The target is a biotin/lipoyl attachment domain-containing protein from Actinomycetes, possibly just one domain of it. Its site spans strands and loops, with hydrophobic side chains lying among glutamates and a histidine.

Target sequence: MRHEVVAELPGNIWKIEVEPGARVEPGHCLLVMETMKMEIPVHAETAALVAEVRVAPGDQVAAGDVLVVLAP

Starting nanobody: DVQLVESGGGLVQPGGSLRLSCAASESIAGIKYLAWYRQGPGEQRELVAVIAKIGIQTYADSVKGRFTISRDNAKNMVYLLMSNLRPEDTAVYYCNRLDGTPWGQGTQVTVSS

Residues are numbered sequentially along each chain, not by an antibody scheme. At the start, the binder's CDR1 meets target E8, its CDR2 touches target M38, P41, H43 and E45, and its CDR3 lies by target E8 and L9. Binder framework residues Y37 and L47 rest against target M36. However plausible they look, all structures and outcomes here are computed, not measured.

## Variant 1

Q: Should D99K in the binder's CDR3 be considered a gain-of-binding variant?

A: No, its predicted effect is neutral. Binder D99 puts a negative charge near target E8. Lysine removes that likely repulsion but only grazes the glutamate, which may be why little changes. The starting design stays the best so far.

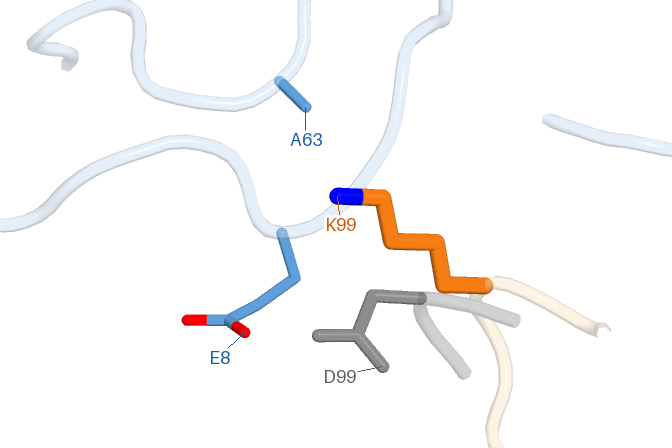
Binder replacement D99K near target E8 and A63, with the old side chain gray, the new one orange and target residues blue. Throughout, dashed lines are the polar contacts of just the one model drawn; the description keeps to bonds found in a majority of the models.

## Variant 2

Q: Is binding to the target enhanced by the variant combining Y33F, K53S, Q57P and D99K?

A: Yes, predicted binding is enhanced. In CDR1, binder F33 keeps the tyrosine's contact with target E8 and adds I40, a suitable partner for a nonpolar ring. In CDR2, binder S53 hydrogen-bonds to target E45 in place of a salt bridge, while position 57 makes no lasting contact before or after. Binder K99 again grazes target E8.

Elsewhere, binder I54 gains target G27, and binder K32 loses its salt bridge to target E8. No single replacement can take the credit, and all four carry forward.

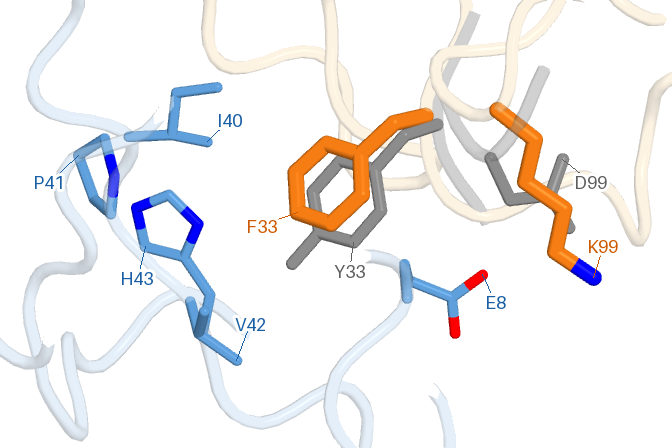
Binder replacements Y33F and D99K with target E8, I40 and V42.

## Variant 3

Q: What's the verdict on I56G with T58A, both in CDR2?

A: Unfavourable, with weaker predicted binding. Binder I56 rests on target H43 and binder T58 on target M38, whereas glycine and alanine hardly reach those partners. Binder K32 also leaves target E8, although binder I54 gains target P26. Lost packing is a likely cause, and neither replacement is kept.

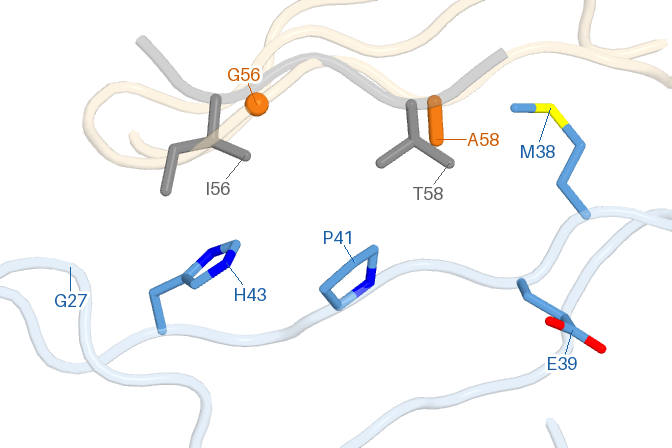
Binder replacements T58A and I56G with target M38, E39 and H43.

## Variant 4

Q: Should I56V count as a gain-of-binding variant?

A: No, modelled binding is about the same. Valine is one carbon smaller than isoleucine but still branched and nonpolar, and it still lies against target H43. The best design so far keeps I56.

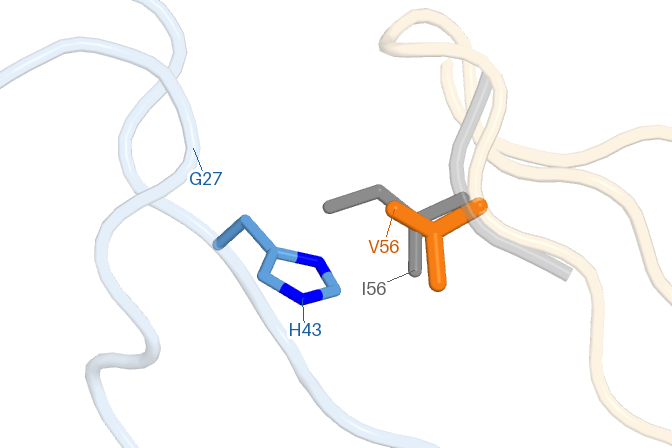
Binder replacement I56V with target G27 and H43.

## Variant 5

Q: Is binding enhanced by K32Y, T58L, Y59E and K99R together?

A: No, predicted binding is greatly diminished. Beforehand, binder K32 and T58 lean on target E8 and M38 respectively, with light touches from binder K99 on E8 and binder Y59 on M38. The variant cannot be placed reliably on the target, so there are no new contacts to single out a cause. It is discarded.

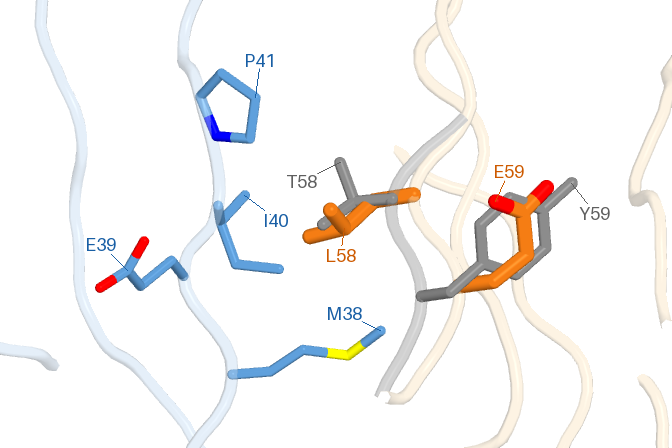
Binder replacements T58L and Y59E with target M38 through P41.

## Variant 6

Q: What's the verdict on T58W?

A: Strongly unfavourable, with far weaker computed binding. Binder T58 sits against M38 on a target strand, and with tryptophan there no dependable bound arrangement emerges. The large ring probably does not fit so close to the strand. Threonine stays.

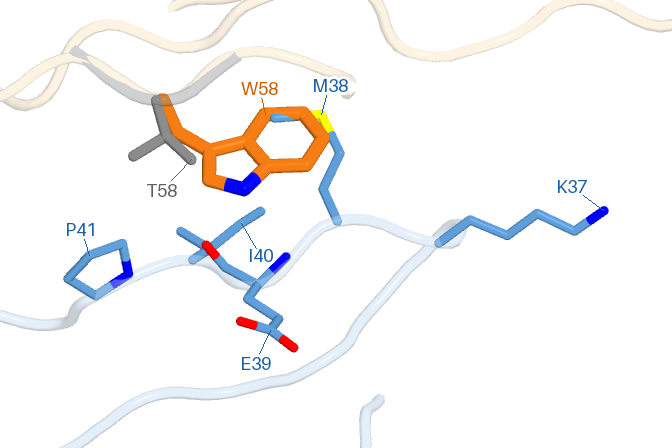
Binder replacement T58W, laid onto the earlier design's pose, with target K37 through P41.

## Variant 7

Q: Should K32R in CDR1 be considered a gain-of-binding variant?

A: Yes, it is predicted to gain binding. Binder K32 lies against target E8. Arginine instead rests on target E45, forms a salt bridge with it and hydrogen-bonds to the backbone of target H43. Its longer reach and several hydrogen-bond donors plausibly let it hold both partners at once. R32 carries forward.

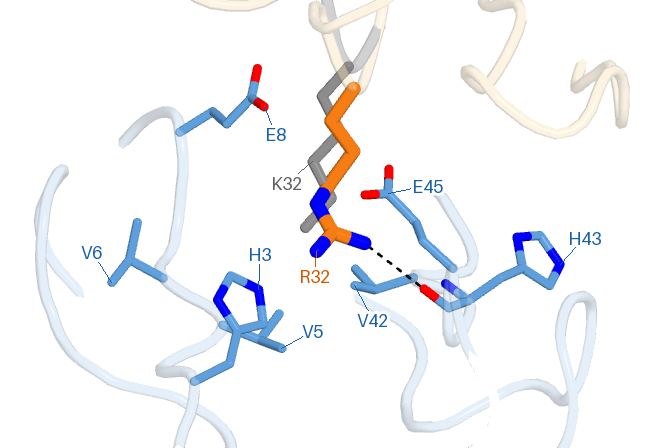
Binder replacement K32R with target E8, H43 and E45.

## Variant 8

Q: Is binding enhanced by the variant carrying R32Y, A52D, I54F and I56V?

A: No, it is sharply diminished in the prediction, and no trustworthy complex forms. Tyrosine cannot reproduce binder R32's salt bridge to target E45. In CDR2, A52D adds a charge where alanine skims target H43, and I54F enlarges a side chain already fitted against target G27, H43 and E45. Any of these could contribute, and the whole set is dropped.

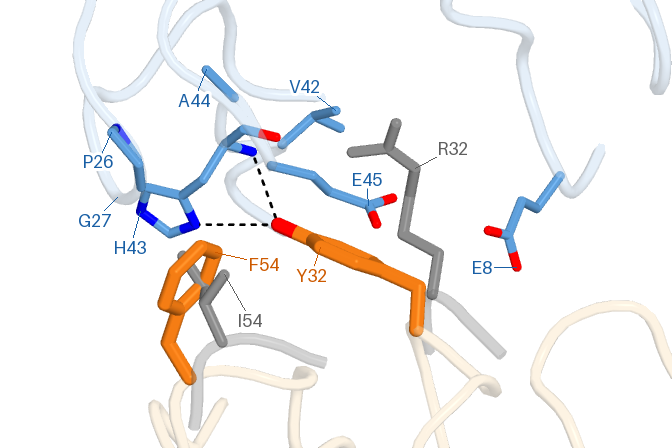
Binder replacements I54F and R32Y with target G27, H43 and E45.

## Variant 9

Q: What's the verdict on R32M, F33L, V50A and Y59W together?

A: Very unfavourable, with much weaker binding expected. Methionine lacks the polar tip with which binder R32 holds target H43 and E45, and leucine lacks the ring that binder F33 lays on target E8, I40 and V42. Binder V50 and Y59, both in light contact with target M38, change size too. With no reliable structure for the variant, the blame cannot be divided. None is kept.

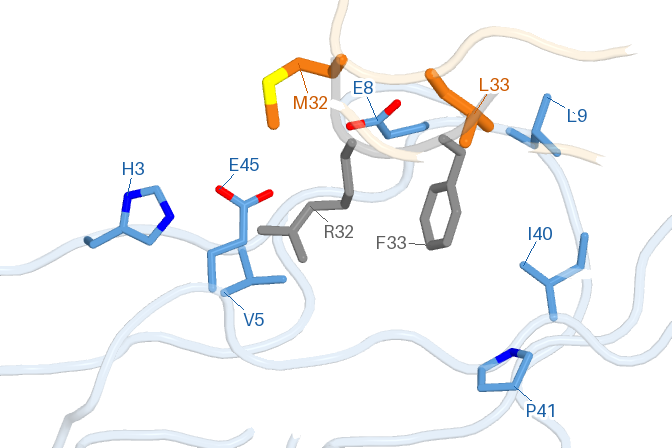
Binder replacements R32M and F33L with target E8, I40 and E45.

## Variant 10

Q: Should I56V, now made alongside R32, be considered a gain-of-binding variant?

A: Yes, it gains predicted binding. Valine rests on target H43 just as isoleucine does, and binder F33 loses its contact with target E8. These contacts do not explain the gain. The same replacement is neutral in variant 4, so its effect may depend on the surrounding design. V56 carries forward.

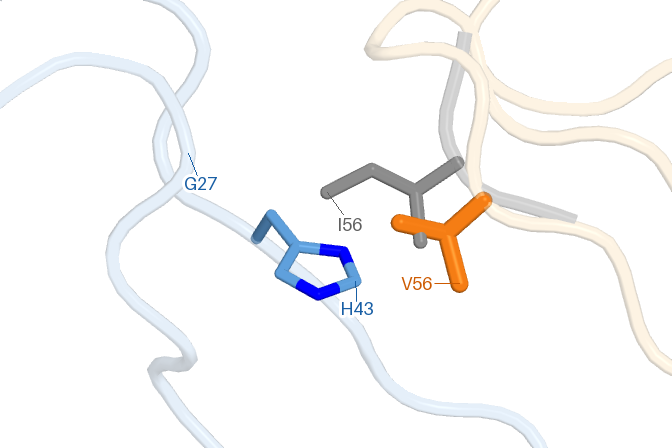
Binder replacement I56V beside target H43 and G27.

## Variant 11

Q: Is binding enhanced by F33I with V56L?

A: No, modelled binding is greatly diminished. Binder F33 presses on target I40 and V42, while isoleucine only brushes target E8 and I40. Binder L56 keeps the contact with target H43, and added contacts elsewhere, such as binder T58 on target P41, do not rescue the variant. Losing the ring is the likelier cause, though this pair does not isolate it. Both are dropped.

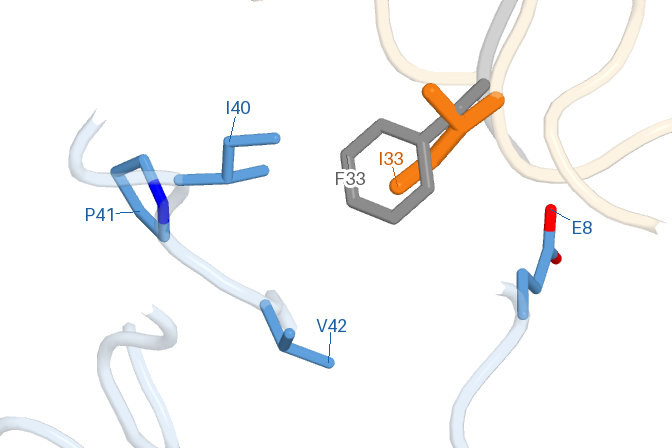
Binder replacement F33I with target E8, I40 and V42.

## Variant 12

Q: What's the verdict on Y59F in CDR2 with T101G in CDR3?

A: Favourable: predicted binding improves. Binder position 59 only skims target M38 with either ring, and binder position 101 has no persistent target contact with either residue. The contacts leave this result unexplained. Both replacements join the best design so far.

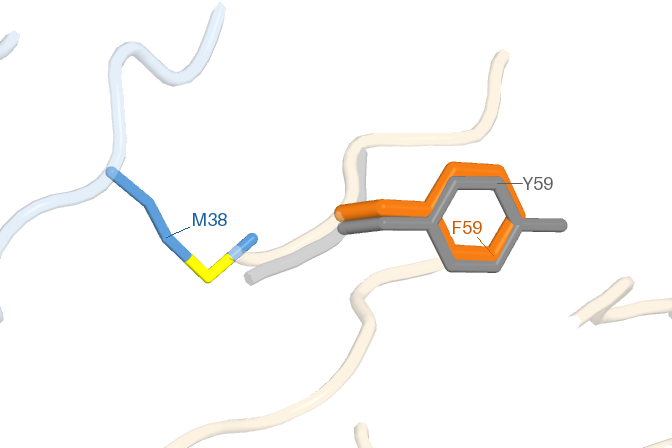
Binder replacement Y59F with target M38.

## Variant 13

Q: Should F33Y with K99R count as a gain-of-binding variant?

A: No, it is predicted to lose a great deal of binding. Binder Y33 keeps target I40, adds E8 and hydrogen-bonds to the backbone of P41, but gives up V42. Binder K99 by now rests on target E8, whereas arginine only grazes E8 and L9. The new hydrogen bond apparently fails to offset the lost packing, although either replacement could be responsible. Neither is kept.

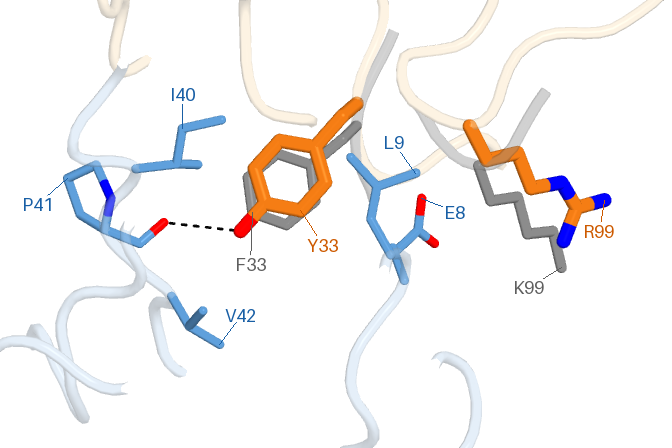
Binder replacements F33Y and K99R with target E8, L9, I40, P41 and V42.

## Variant 14

Q: Is binding enhanced by F33L alone?

A: No, computed binding is sharply diminished. Binder L33 meets target E8 but loses phenylalanine's contacts with I40 and V42, and a new salt bridge from binder R32 to target E8 does not compensate. This suggests that being nonpolar is not enough here, and that the ring's shape and reach matter. F33 stays.

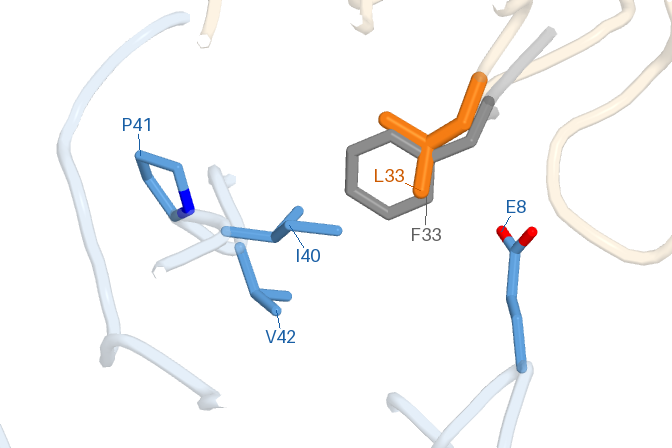
Binder replacement F33L with target E8, I40 and V42.

## Variant 15

Q: What's the verdict on T58D?

A: Strongly unfavourable, with far weaker predicted binding. Binder T58 now nestles against target M38 and I40, and the aspartate variant finds no convincing placement. A carboxylate is probably costly to bury beside these nonpolar side chains, especially with target E39 nearby. The replacement is dropped.

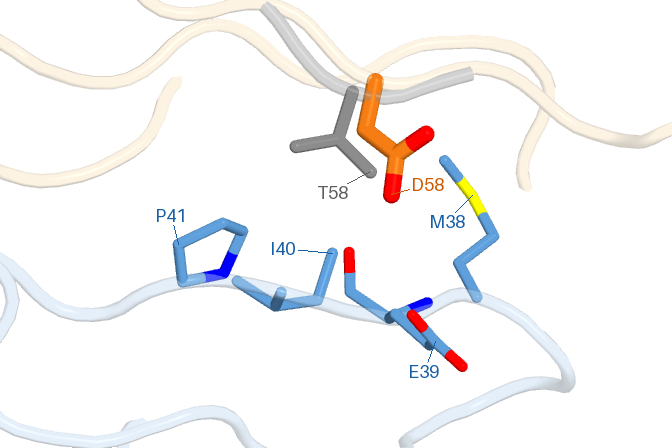
Binder replacement T58D with target M38, E39 and I40.

## Variant 16

Q: Should S53N with T58S be considered a gain-of-binding variant?

A: Yes, it is predicted to gain binding. Binder N53 only brushes target E45, losing serine's hydrogen bond. Binder S58 trades threonine's packing against target M38 and I40 for light touches along M38 through P41. A small, uncharged side chain may sit comfortably by this strand, but the looser contacts do not account for the gain, and neither replacement is tested alone. Both are kept.

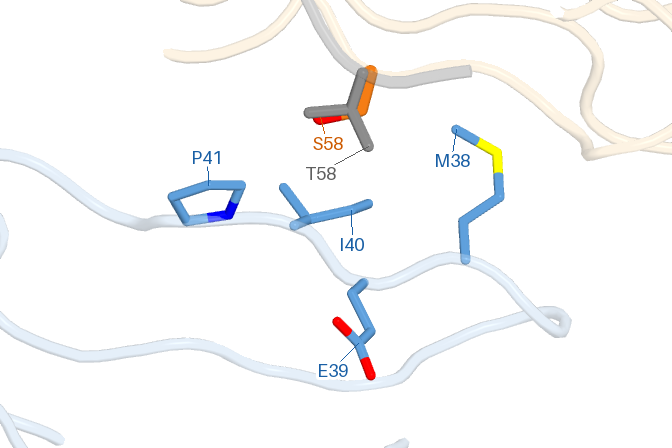
Binder replacement T58S with target M38 through P41.

## The final design

Variant 16 is the best overall, with far better predicted binding than the start and a confidently modelled interface. It carries K32R, Y33F, K53N, I56V, Q57P, T58S, Y59F, D99K and T101G.

Final sequence: DVQLVESGGGLVQPGGSLRLSCAASESIAGIRFLAWYRQGPGEQRELVAVIANIGVPSFADSVKGRFTISRDNAKNMVYLLMSNLRPEDTAVYYCNRLKGGPWGQGTQVTVSS

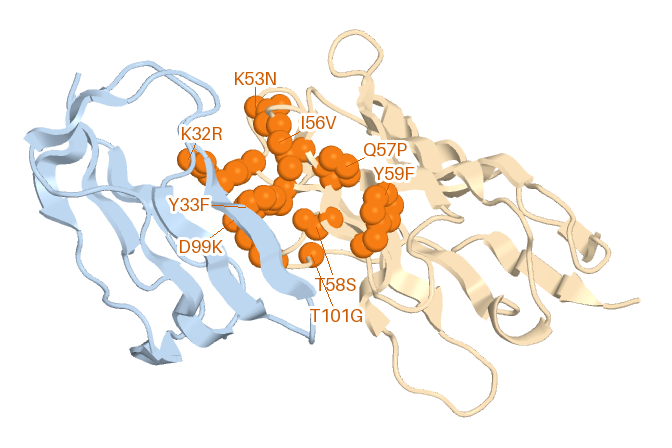
The whole final complex, with the target pale blue, the binder pale orange and side chains that differ from the start as orange spheres.

## What this target wants

The predictions favour arginine at binder position 32, bridging target E45 and the H43 backbone, beside phenylalanine at 33, covering target I40 and V42. In CDR2 they favour a compact nonpolar residue such as valine at 56 against target H43, and a small, uncharged serine or threonine at 58. Lysine at 99 meets target E8, though it brings no predicted gain when tried alone.

Binder Y37, L47 and V50 cover the target's M36 and M38 patch, binder I54 rests on target H43 and E45, and binder L98 on target L9 and I40. None of these is varied alone, so their preferences are less certain.

The clearest things to avoid are leucine at binder position 33 and great bulk or negative charge at 58. Isoleucine or tyrosine at 33, tyrosine or methionine at 32, glycine at 56 and arginine at 99 also fare poorly in the predictions, but each is tried only in combination.